# Changes to an antibody Fv against Nse1

The binder covers a mixed surface of helices, strands and loops on Nse1 (non-structural maintenance of chromosomes element 1) from Schizosaccharomyces pombe. It is an antibody Fv, and each chain is numbered sequentially as shown. All structures and binding effects below are model predictions, and experiments might show something different.

Target sequence: MEKERQDGLSDKHKFILQYIMCRTAGVDNEQVRELVQEQYGETATVEDVINELNNSLHNFDFKIKRVQDQLDGRLTLHFQNLSGDPVSQMATPYPPVQIELMRKIIEWIMKCDDYQYSLTTLQIQKLSRKEMGLAPSVIESHLHTFERDGWLRQREGIWTFTNHALAELDAYLHNEYESNLYECNACREIVIAGYVCDCGYCLHVYCCKHLAHVNCINCNTPWANATVIGRW

Starting design: VH: QVQLQQSGPRLVRPSQTLSLTCAISGDSVSQDSAAWSWIRQSPSRGLEWLGRTYYRHKWYNDYAVSVKSRITVNPDTSRNQFTLQLNSVTPEDTALYYCARGYEYTSGSYPFDYWGQGTLVTVSS VL: QSALTQPASVSGSPGQSITISCTGTSSDVGAWNYVSWYQQHPDKAPKVLLYDVSNRPSGVSSRFSGSKSGNTASLTISGLQAEDQADYHCSSYAGSYTLVFGGGTKLTVL

Backbone model:
């Protein structure tokens, strides 16, 4: 006989929810699995606990979304606010100029030449000056803020979306940038790190690890010749 | 816990439309880590995946080539269920029909971890 | 558009190991490491045993293992037990967001 659950969400469910909410950039699914097993026993699954949380959160326009990293396949859990405009939700604490800059950075990333889906600091500074009249030092401050808050990530001055931002922007990017995006032929998710064949067949870096074939399965050309998407 | 409960008629005449419903409890038809499938089983053909519906940024459908011209799978978010419609049935559509959840434990992989109880549908005059 | 080929039946004695094959094409089993295996007892719905060729879901015995070479995936059951008597089905991603199943294999424990 299973014990009857406490009134509404249990204290254990609330603990798991708070653990996820406190980690804006997302939390490793394996860390949450360990917590679930510690709180509920070895037979409990993270999937069931997250599903139960989402059933309660749905009525408040919140959810916990599971995101798979495009490079290494690591799963993370992200707390999302489903209400309102996604860009405004991302930028709620920001003044209007920073909201407009975020909208522009999204546009510039999605419309990059040569499949890059990323921008250098210098490119952002030049475009911001040209299109918004912002000084380079102001841009560096804003980029640091966006990185701190988990919306953008960079490596050696090359900026792109975090997994958290991709999750929040998913519908927005599909609606506003349909002609500029690639979807993975294994999982249907947006590709900003992956490969695209000349025939248009596209896979995430991680999803390629599930491809047992050395040639593109659509056109049979060597997959090694596929164009790299993103800078990773 | 996730449960799938099927309903629908068990006898259908040739040329009519087979309609089945799968009600979901303990999960949401619109959650974005799953896909909701119809699968049928017959002694001569074994298991046969027919199609699915699922939500990501919008609703998607994928259908098996063998039935693509006759099948529709629709979600119903207000009742938390999904339906199968298979048009112009023949006796070869006689089978045990299952609904199933495919859950994306890894990207692009949808093992069927929860199944309905099955509905034996006979297509006969 | 391909169906996966499984032997119609296999048999073994308790304690032995048996292997069930699932042969597809270069467009499904040969192209992708998205092969799953299901166990089905009489009058019951299938239950997933393995996914992604060799991954076991929580609660599935380590006696069940999977592998793949070329266009053929294999399910191996070691330490065969009476309760392993069931039908076994394979499935594979077949591209273009579609899936295919094998014809099923009846395992008899002697």
């Amino acid at each position: 006989m299973e014990k009857e659950r406490q009134d509404g969400l249990s204290d254990k469910h609330k603990f798991i929810l708070q653990y996820i909410m406190c980690r804006t950039a997302g939390v490793d699914n394996e860390q949450v699995r360990e917590l679930v097993q510690e709180q509920y026993g070895e037979t409990a699954t993270v999937e069931d606990v997250i599903n139960e949380l989402n059933n309660s959160l749905h009525n408040f326009d919140f959810k916990i979304k599971r995101v798979q990293d495009q490079l290494d396949g690591r799963l993370t859990l992200h707390f999302q606010n489903l209400s309102g405009d996604p860009v405004s939700q991302m930028a709620t604490p920001y003044p209007p100029v920073q909201i407009e800059l975020m909208r522009k950075i999204i546009e510039w990333i999605m419309k990059c030449d040569d499949y890059q889906y990323s921008l250098t600091t210098l490119q952002i500074q030049k475009l911001s000056r040209k299109e918004m009249g912002l000084a380079p030092s102001v841009i560096e401050s804003h980029l640091h803020t966006f990185e701190r808050d988990g919306w953008l990530r960079q490596r050696e001055g090359i900026w792109t979306f975090t997994n958290h931002a991709l999750a929040e922007l998913d519908a927005y990017l599909h609606n506003e940038y349909e002609s500029n995006l690639y979807e993975c032929n294994a999982c249907r998710e947006i590709v900003i790190a992956g490969y695209v064949c000349d025939c248009g067949y596209c896979l995430h870096v991680y999803c390629c690890k599930h491809l047992a074939h050395v040639n593109c399965i659509n056109c049979n050309t060597p997959w090694a010749n596929a164009t790299v998407i993103g800078r990773w | 816990q996730v449960q799938l409960q099927q309903s629908g008629p068990r006898l259908v005449r040739p040329s009519q439309t087979l309609s089945l419903t799968c009600a979901i409890s303990g999960d949401s038809v619109s959650q974005d880590s799953a896909a909701w499938s119809w699968i049928r089983q017959s002694p001569s053909r074994g298991l046969e995946w027919l199609g699915r519906t699922y939500y990501r940024h919008k609703w998607y459908n994928d259908y098996a080539v063998s039935v693509k011209s006759r099948i529709t799978v629709n979600p119903d978010t207000s009742r938390n269920q999904f339906t199968l419609q298979l048009n112009s049935v023949t006796p070869e559509d006689t089978a045990l029909y299952y609904c199933a959840r495919g859950y994306e434990y890894t990207s692009g992989s949808y093992p069927f971890d929860y199944w309905g109880q099955g509905t034996l549908v006979t297509v006969s005059s | 558009q391909s169906a996966l080929t499984q032997p119609a039946s296999v048999s073994g004695s308790p304690g032995q190991s048996i292997t069930i094959s699932c042969t597809g094409t270069s467009s499904d089993v040969g192209a992708w490491n998205y092969v799953s295996w299901y166990q089905q007892h009489p009058d019951k719905a299938p239950k997933v045993l393995l996914y992604d060729v060799s991954n076991r879901p929580s609660g599935v015995s380590s006696r069940f293992s999977g592998s793949k070479s070329g266009n053929t995936a294999s399910l191996t059951i070691s330490g065969l037990q009476a309760e392993d008597q069931a039908d076994y089905h394979c499935s594979s991603y077949a591209g273009s967001y579609t899936l295919v199943f094998g014809g099923g294999t009846k395992l008899t424990v002697l």

## Trial 1: heavy-chain Y60L

Heavy-chain Y60L leaves predicted binding about the same. Leucine at this CDR-H2 position rests against target R188 as tyrosine does, which suggests that the contact needs no aromatic ring. The starting design remains the current lead.

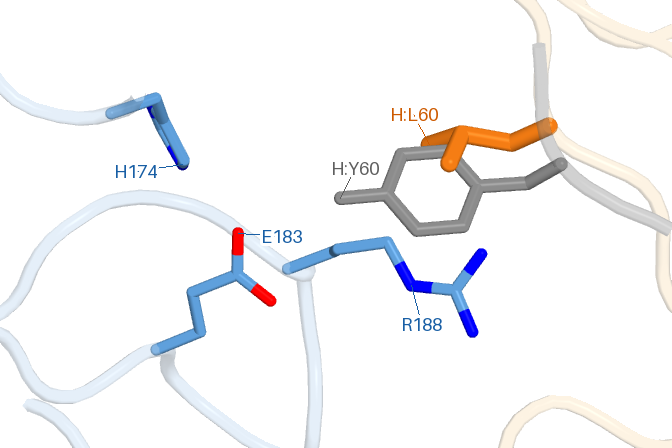
Heavy-chain Y60L with target H174, E183 and R188, showing the old side chain in gray, the new one in orange and target residues in blue. Each close-up shows one of several predicted models, with close polar atoms joined by dashes; the text follows the consensus of the predictions, so the two can differ.

## Trial 2: heavy-chain T106G, light-chain G95T

With heavy-chain T106G and light-chain G95T, the modelled interface deteriorates, and the pair is dropped. Light-chain T95 in CDR-L3 reaches target I217, while heavy-chain position 106 in CDR-H3 still only grazes the target. The binder shifts, losing the backbone hydrogen bond from heavy-chain E104 to target R66 and the contact of light-chain W32 with target L211. Such losses may outweigh the new contacts.

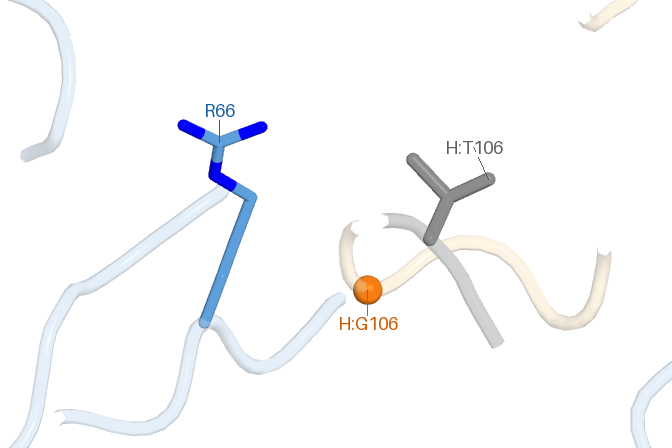
Heavy-chain T106G with target R66, the old binder superimposed on the new pose.

## Trial 3: heavy-chain D62Y/E104Q/T106G

Heavy-chain D62Y/E104Q/T106G makes little difference to predicted binding and is not kept. Framework position 62 trades a salt bridge with target R188 for a packing contact. Q104 preserves the backbone hydrogen bond to target R66, and the G106 backbone gains one to target Q68, so gains and losses may cancel.

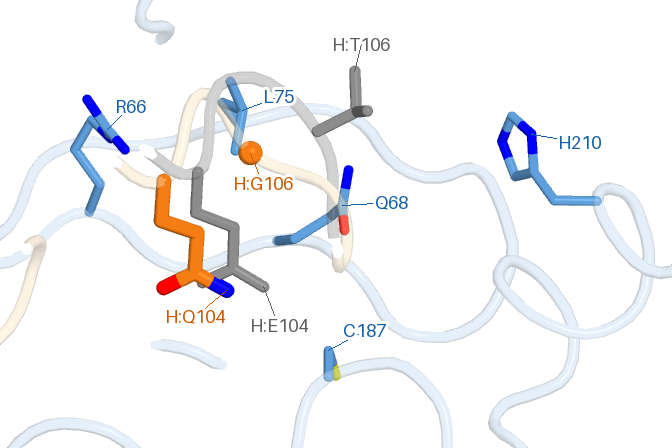
Heavy-chain E104Q/T106G with target R66, Q68, L75, C187 and H210.

## Trial 4: heavy-chain Q31S/H57Y/E104Q

Heavy-chain Q31S/H57Y/E104Q is predicted to boost binding and becomes the current lead. Y57 in CDR-H2 lies against target A171 and H174, without the histidine's hydrogen bond to H174. Position 31 has no stable contact either way, and Q104 keeps its backbone bond to target R66. These contacts do not explain the gain, and no single change can take the credit.

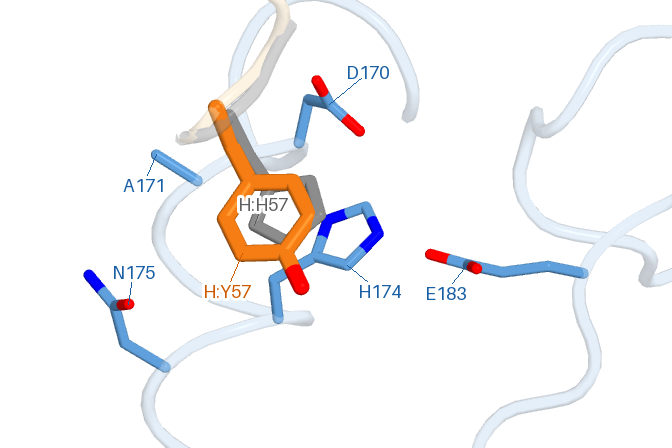
Heavy-chain H57Y with target D170, A171, H174, N175 and E183.

## Trial 5: heavy-chain D62Y, light-chain G95T

The design with heavy-chain D62Y and light-chain G95T is far less likely to bind, by the model, and is discarded. It cannot be placed reliably on the target, so its contacts are unknown. Tyrosine lacks the charge that pairs D62 with target R188, which may contribute.

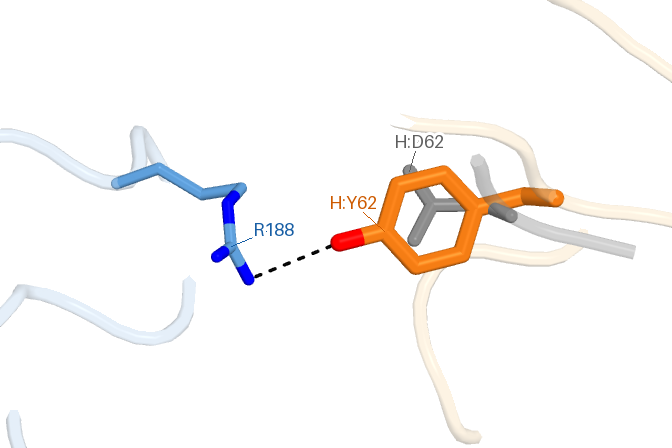
Heavy-chain D62Y with target R188.

## Trial 6: heavy-chain Y60Q

After heavy-chain Y60Q, predicted binding holds steady and the current lead stands. Glutamine stays against target R188 and hydrogen-bonds to it, replacing the tyrosine's bond to target E183. As with leucine, keeping some contact with R188 appears sufficient.

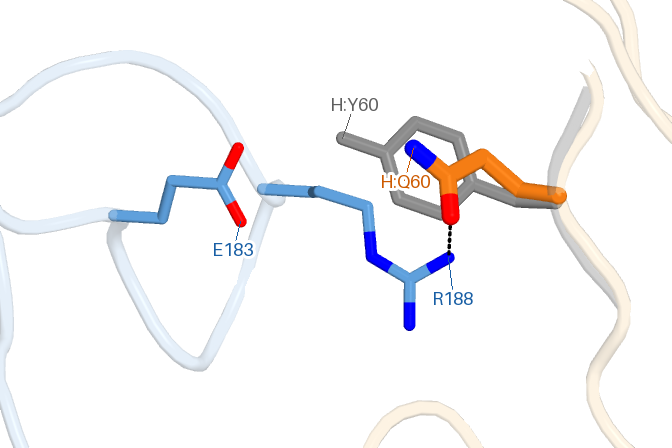
Heavy-chain Y60Q with target E183 and R188.

## Trial 7: light-chain G95T

The modelled interface improves with light-chain G95T, which is carried forward. Glycine makes no lasting contact, whereas threonine meets target I217, plausibly adding nonpolar packing. That contact also forms in trial 2, so its benefit seems to depend on the surrounding sequence and pose. The result also implicates heavy-chain D62Y in the loss in trial 5, at least in that combination.

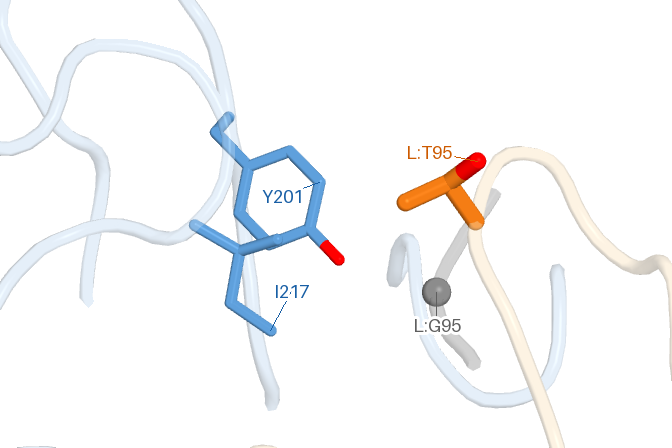
Light-chain G95T with target Y201 and I217.

## Trial 8: heavy-chain G108I, light-chain A31V

Together, heavy-chain G108I and light-chain A31V are predicted to diminish binding, and neither is kept. I108 presses against target A186 and C187, which glycine only brushes, while V31 retains alanine's contacts with target A212 and I217. Elsewhere, heavy-chain Y103 loses its hold on target R66, and light-chain W32 leaves target H210. The added bulk may displace these aromatic side chains.

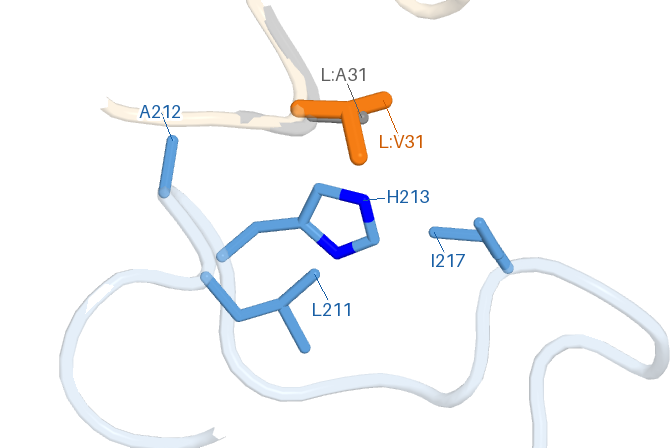
Light-chain A31V with target L211, A212, H213 and I217.

## Trial 9: heavy-chain Y57H/Y105P, light-chain A94T

Heavy-chain Y57H/Y105P with light-chain A94T makes binding far less likely, by the model, so the current lead stays. Beforehand, Y57 touches target A171 and H174, Y105 touches target E47, and A94 has no steady partner. Afterwards, no dependable pose emerges. Proline might distort CDR-H3 by restricting its backbone, but that change is not isolated.

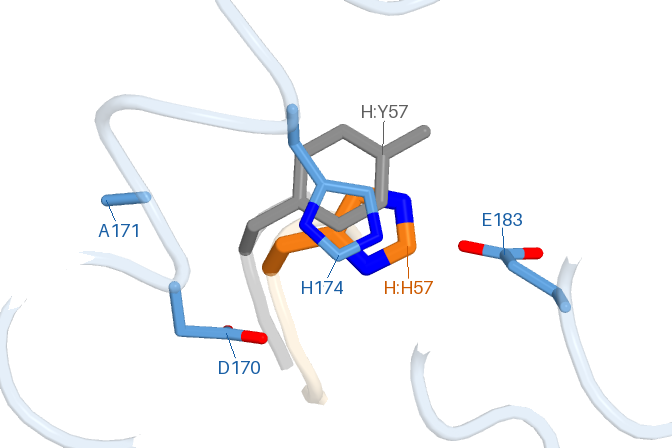
Heavy-chain Y57H with target D170, A171, H174 and E183.

## Trial 10: heavy-chain Y57N/Y110I

The modelled interface deteriorates sharply with heavy-chain Y57N/Y110I, which is dropped. N57 still touches target H174 and hydrogen-bonds to it, and position 110 has no stable target contact before or after. However, heavy-chain S107 loses packing and a hydrogen bond with target Q68, and light-chain W32 loses target H210. An indirect effect on loop shape is possible, though either change could be responsible.

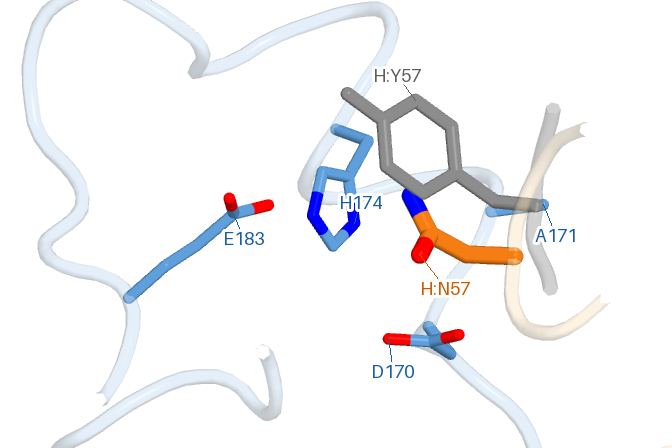
Heavy-chain Y57N with target D170, A171, H174 and E183.

## Trial 11: heavy-chain T106G, light-chain A94T

Heavy-chain T106G plus light-chain A94T is predicted to boost binding slightly, and both enter the current lead. Position 106 still only skims target Q68, and position 94 still lacks a steady contact. Heavy-chain S107 even loses its hydrogen bonds to Q68, so the contacts leave this small gain unexplained.

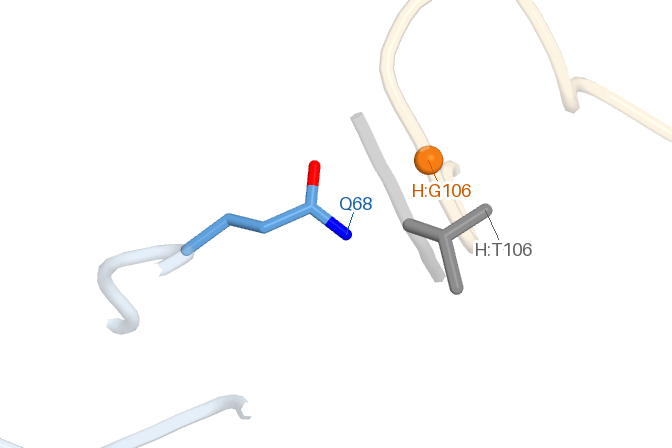
Heavy-chain T106G with target Q68.

## Trial 12: heavy-chain Y57H/D62Y/S109T

Heavy-chain Y57H/D62Y/S109T is predicted to diminish binding and is set aside. H57 adds a hydrogen bond to target H174, while position 109 makes no regular contact. At target R188, Y62 replaces the salt bridge with a hydrogen bond, and heavy-chain Y54 loses its own bond. A looser hold on this arginine may contribute.

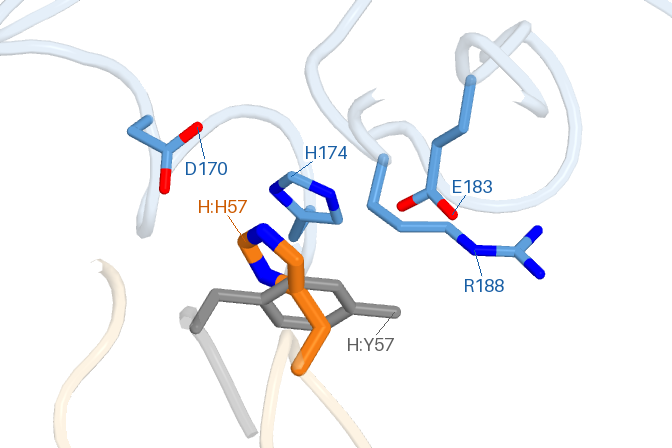
Heavy-chain Y57H with target D170, H174, E183 and R188.

## Trial 13: heavy-chain Y57H/D62Y/Y105W

With heavy-chain Y57H/D62Y/Y105W, binding is about as likely as before, by the model, and the current lead is retained. H57 hydrogen-bonds to target E183, and the losses at target R188 repeat those of trial 12. W105 lies against target E47 and hydrogen-bonds to it, where the current lead's tyrosine has no stable contact. This may offset the losses.

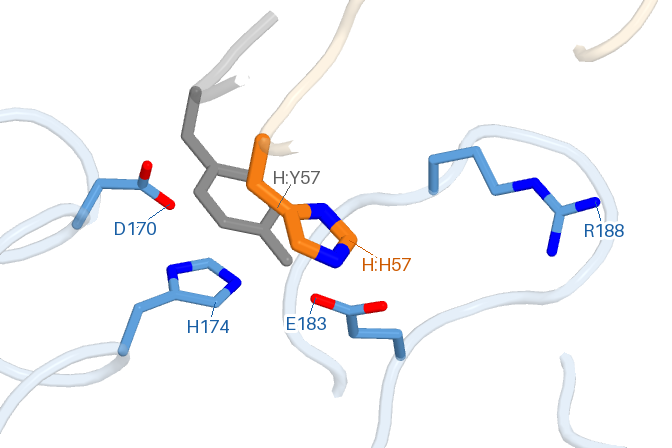
Heavy-chain Y57H with target D170, H174, E183 and R188.

## Trial 14: heavy-chain Y57H/G106A

Predicted binding is essentially unchanged by heavy-chain Y57H/G106A, which is not adopted. H57 hydrogen-bonds to target H174 and E183, and the A106 backbone bonds to target Q68. Heavy-chain D62 loses its salt bridge with target R188, perhaps cancelling those gains.

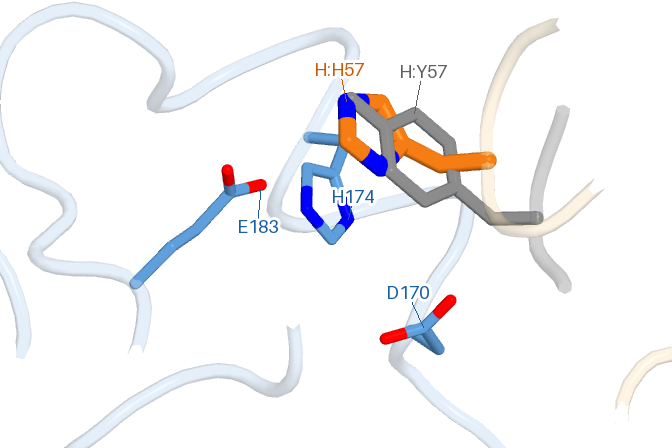
Heavy-chain Y57H with target D170, H174 and E183.

## Final design: heavy-chain Q31S/H57Y/E104Q/T106G, light-chain A94T/G95T

The best design comes from trial 11. By the model, it is far more likely to bind than the starting design, and its interface is predicted with confidence.

Final design: VH: QVQLQQSGPRLVRPSQTLSLTCAISGDSVSSDSAAWSWIRQSPSRGLEWLGRTYYRYKWYNDYAVSVKSRITVNPDTSRNQFTLQLNSVTPEDTALYYCARGYQYGSGSYPFDYWGQGTLVTVSS VL: QSALTQPASVSGSPGQSITISCTGTSSDVGAWNYVSWYQQHPDKAPKVLLYDVSNRPSGVSSRFSGSKSGNTASLTISGLQAEDQADYHCSSYTTSYTLVFGGGTKLTVL

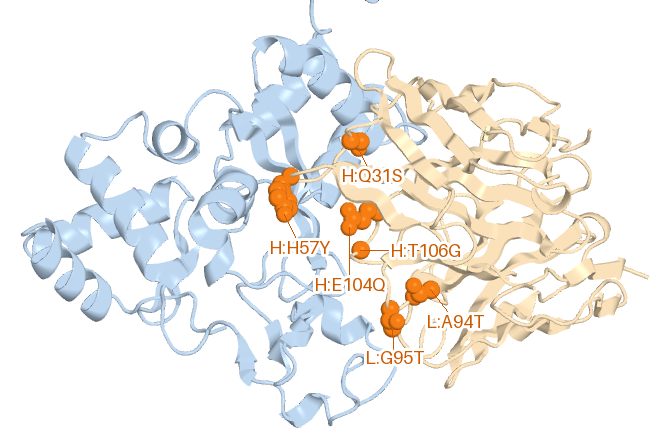
The whole final complex, with the target pale blue, the binder pale orange and side chains that differ from the start as orange spheres.

## What Nse1 wants from a binder

On the light chain, the predictions favor a large aromatic, W32, against target A186, L203, H210, L211 and I217, with backbone hydrogen bonds from A31 and N33 to target A212 and H210. Light-chain threonine at 95, also against I217, is the only change predicted to help on its own.

On the heavy chain, the favored design pairs acidic D32 and D62 with target K63 and R188. Heavy-chain Y54 and Y60 and light-chain Y97 also surround R188, and position 60 tolerates leucine or glutamine. Heavy-chain Y103 and the Q104 backbone hold target R66, while tyrosine or histidine at heavy-chain 57 can cover target H174.

The predictions argue against the combinations that put proline at heavy-chain 105 or isoleucine at 108 or 110. They also suggest keeping heavy-chain D62, since designs with tyrosine there are neutral at best.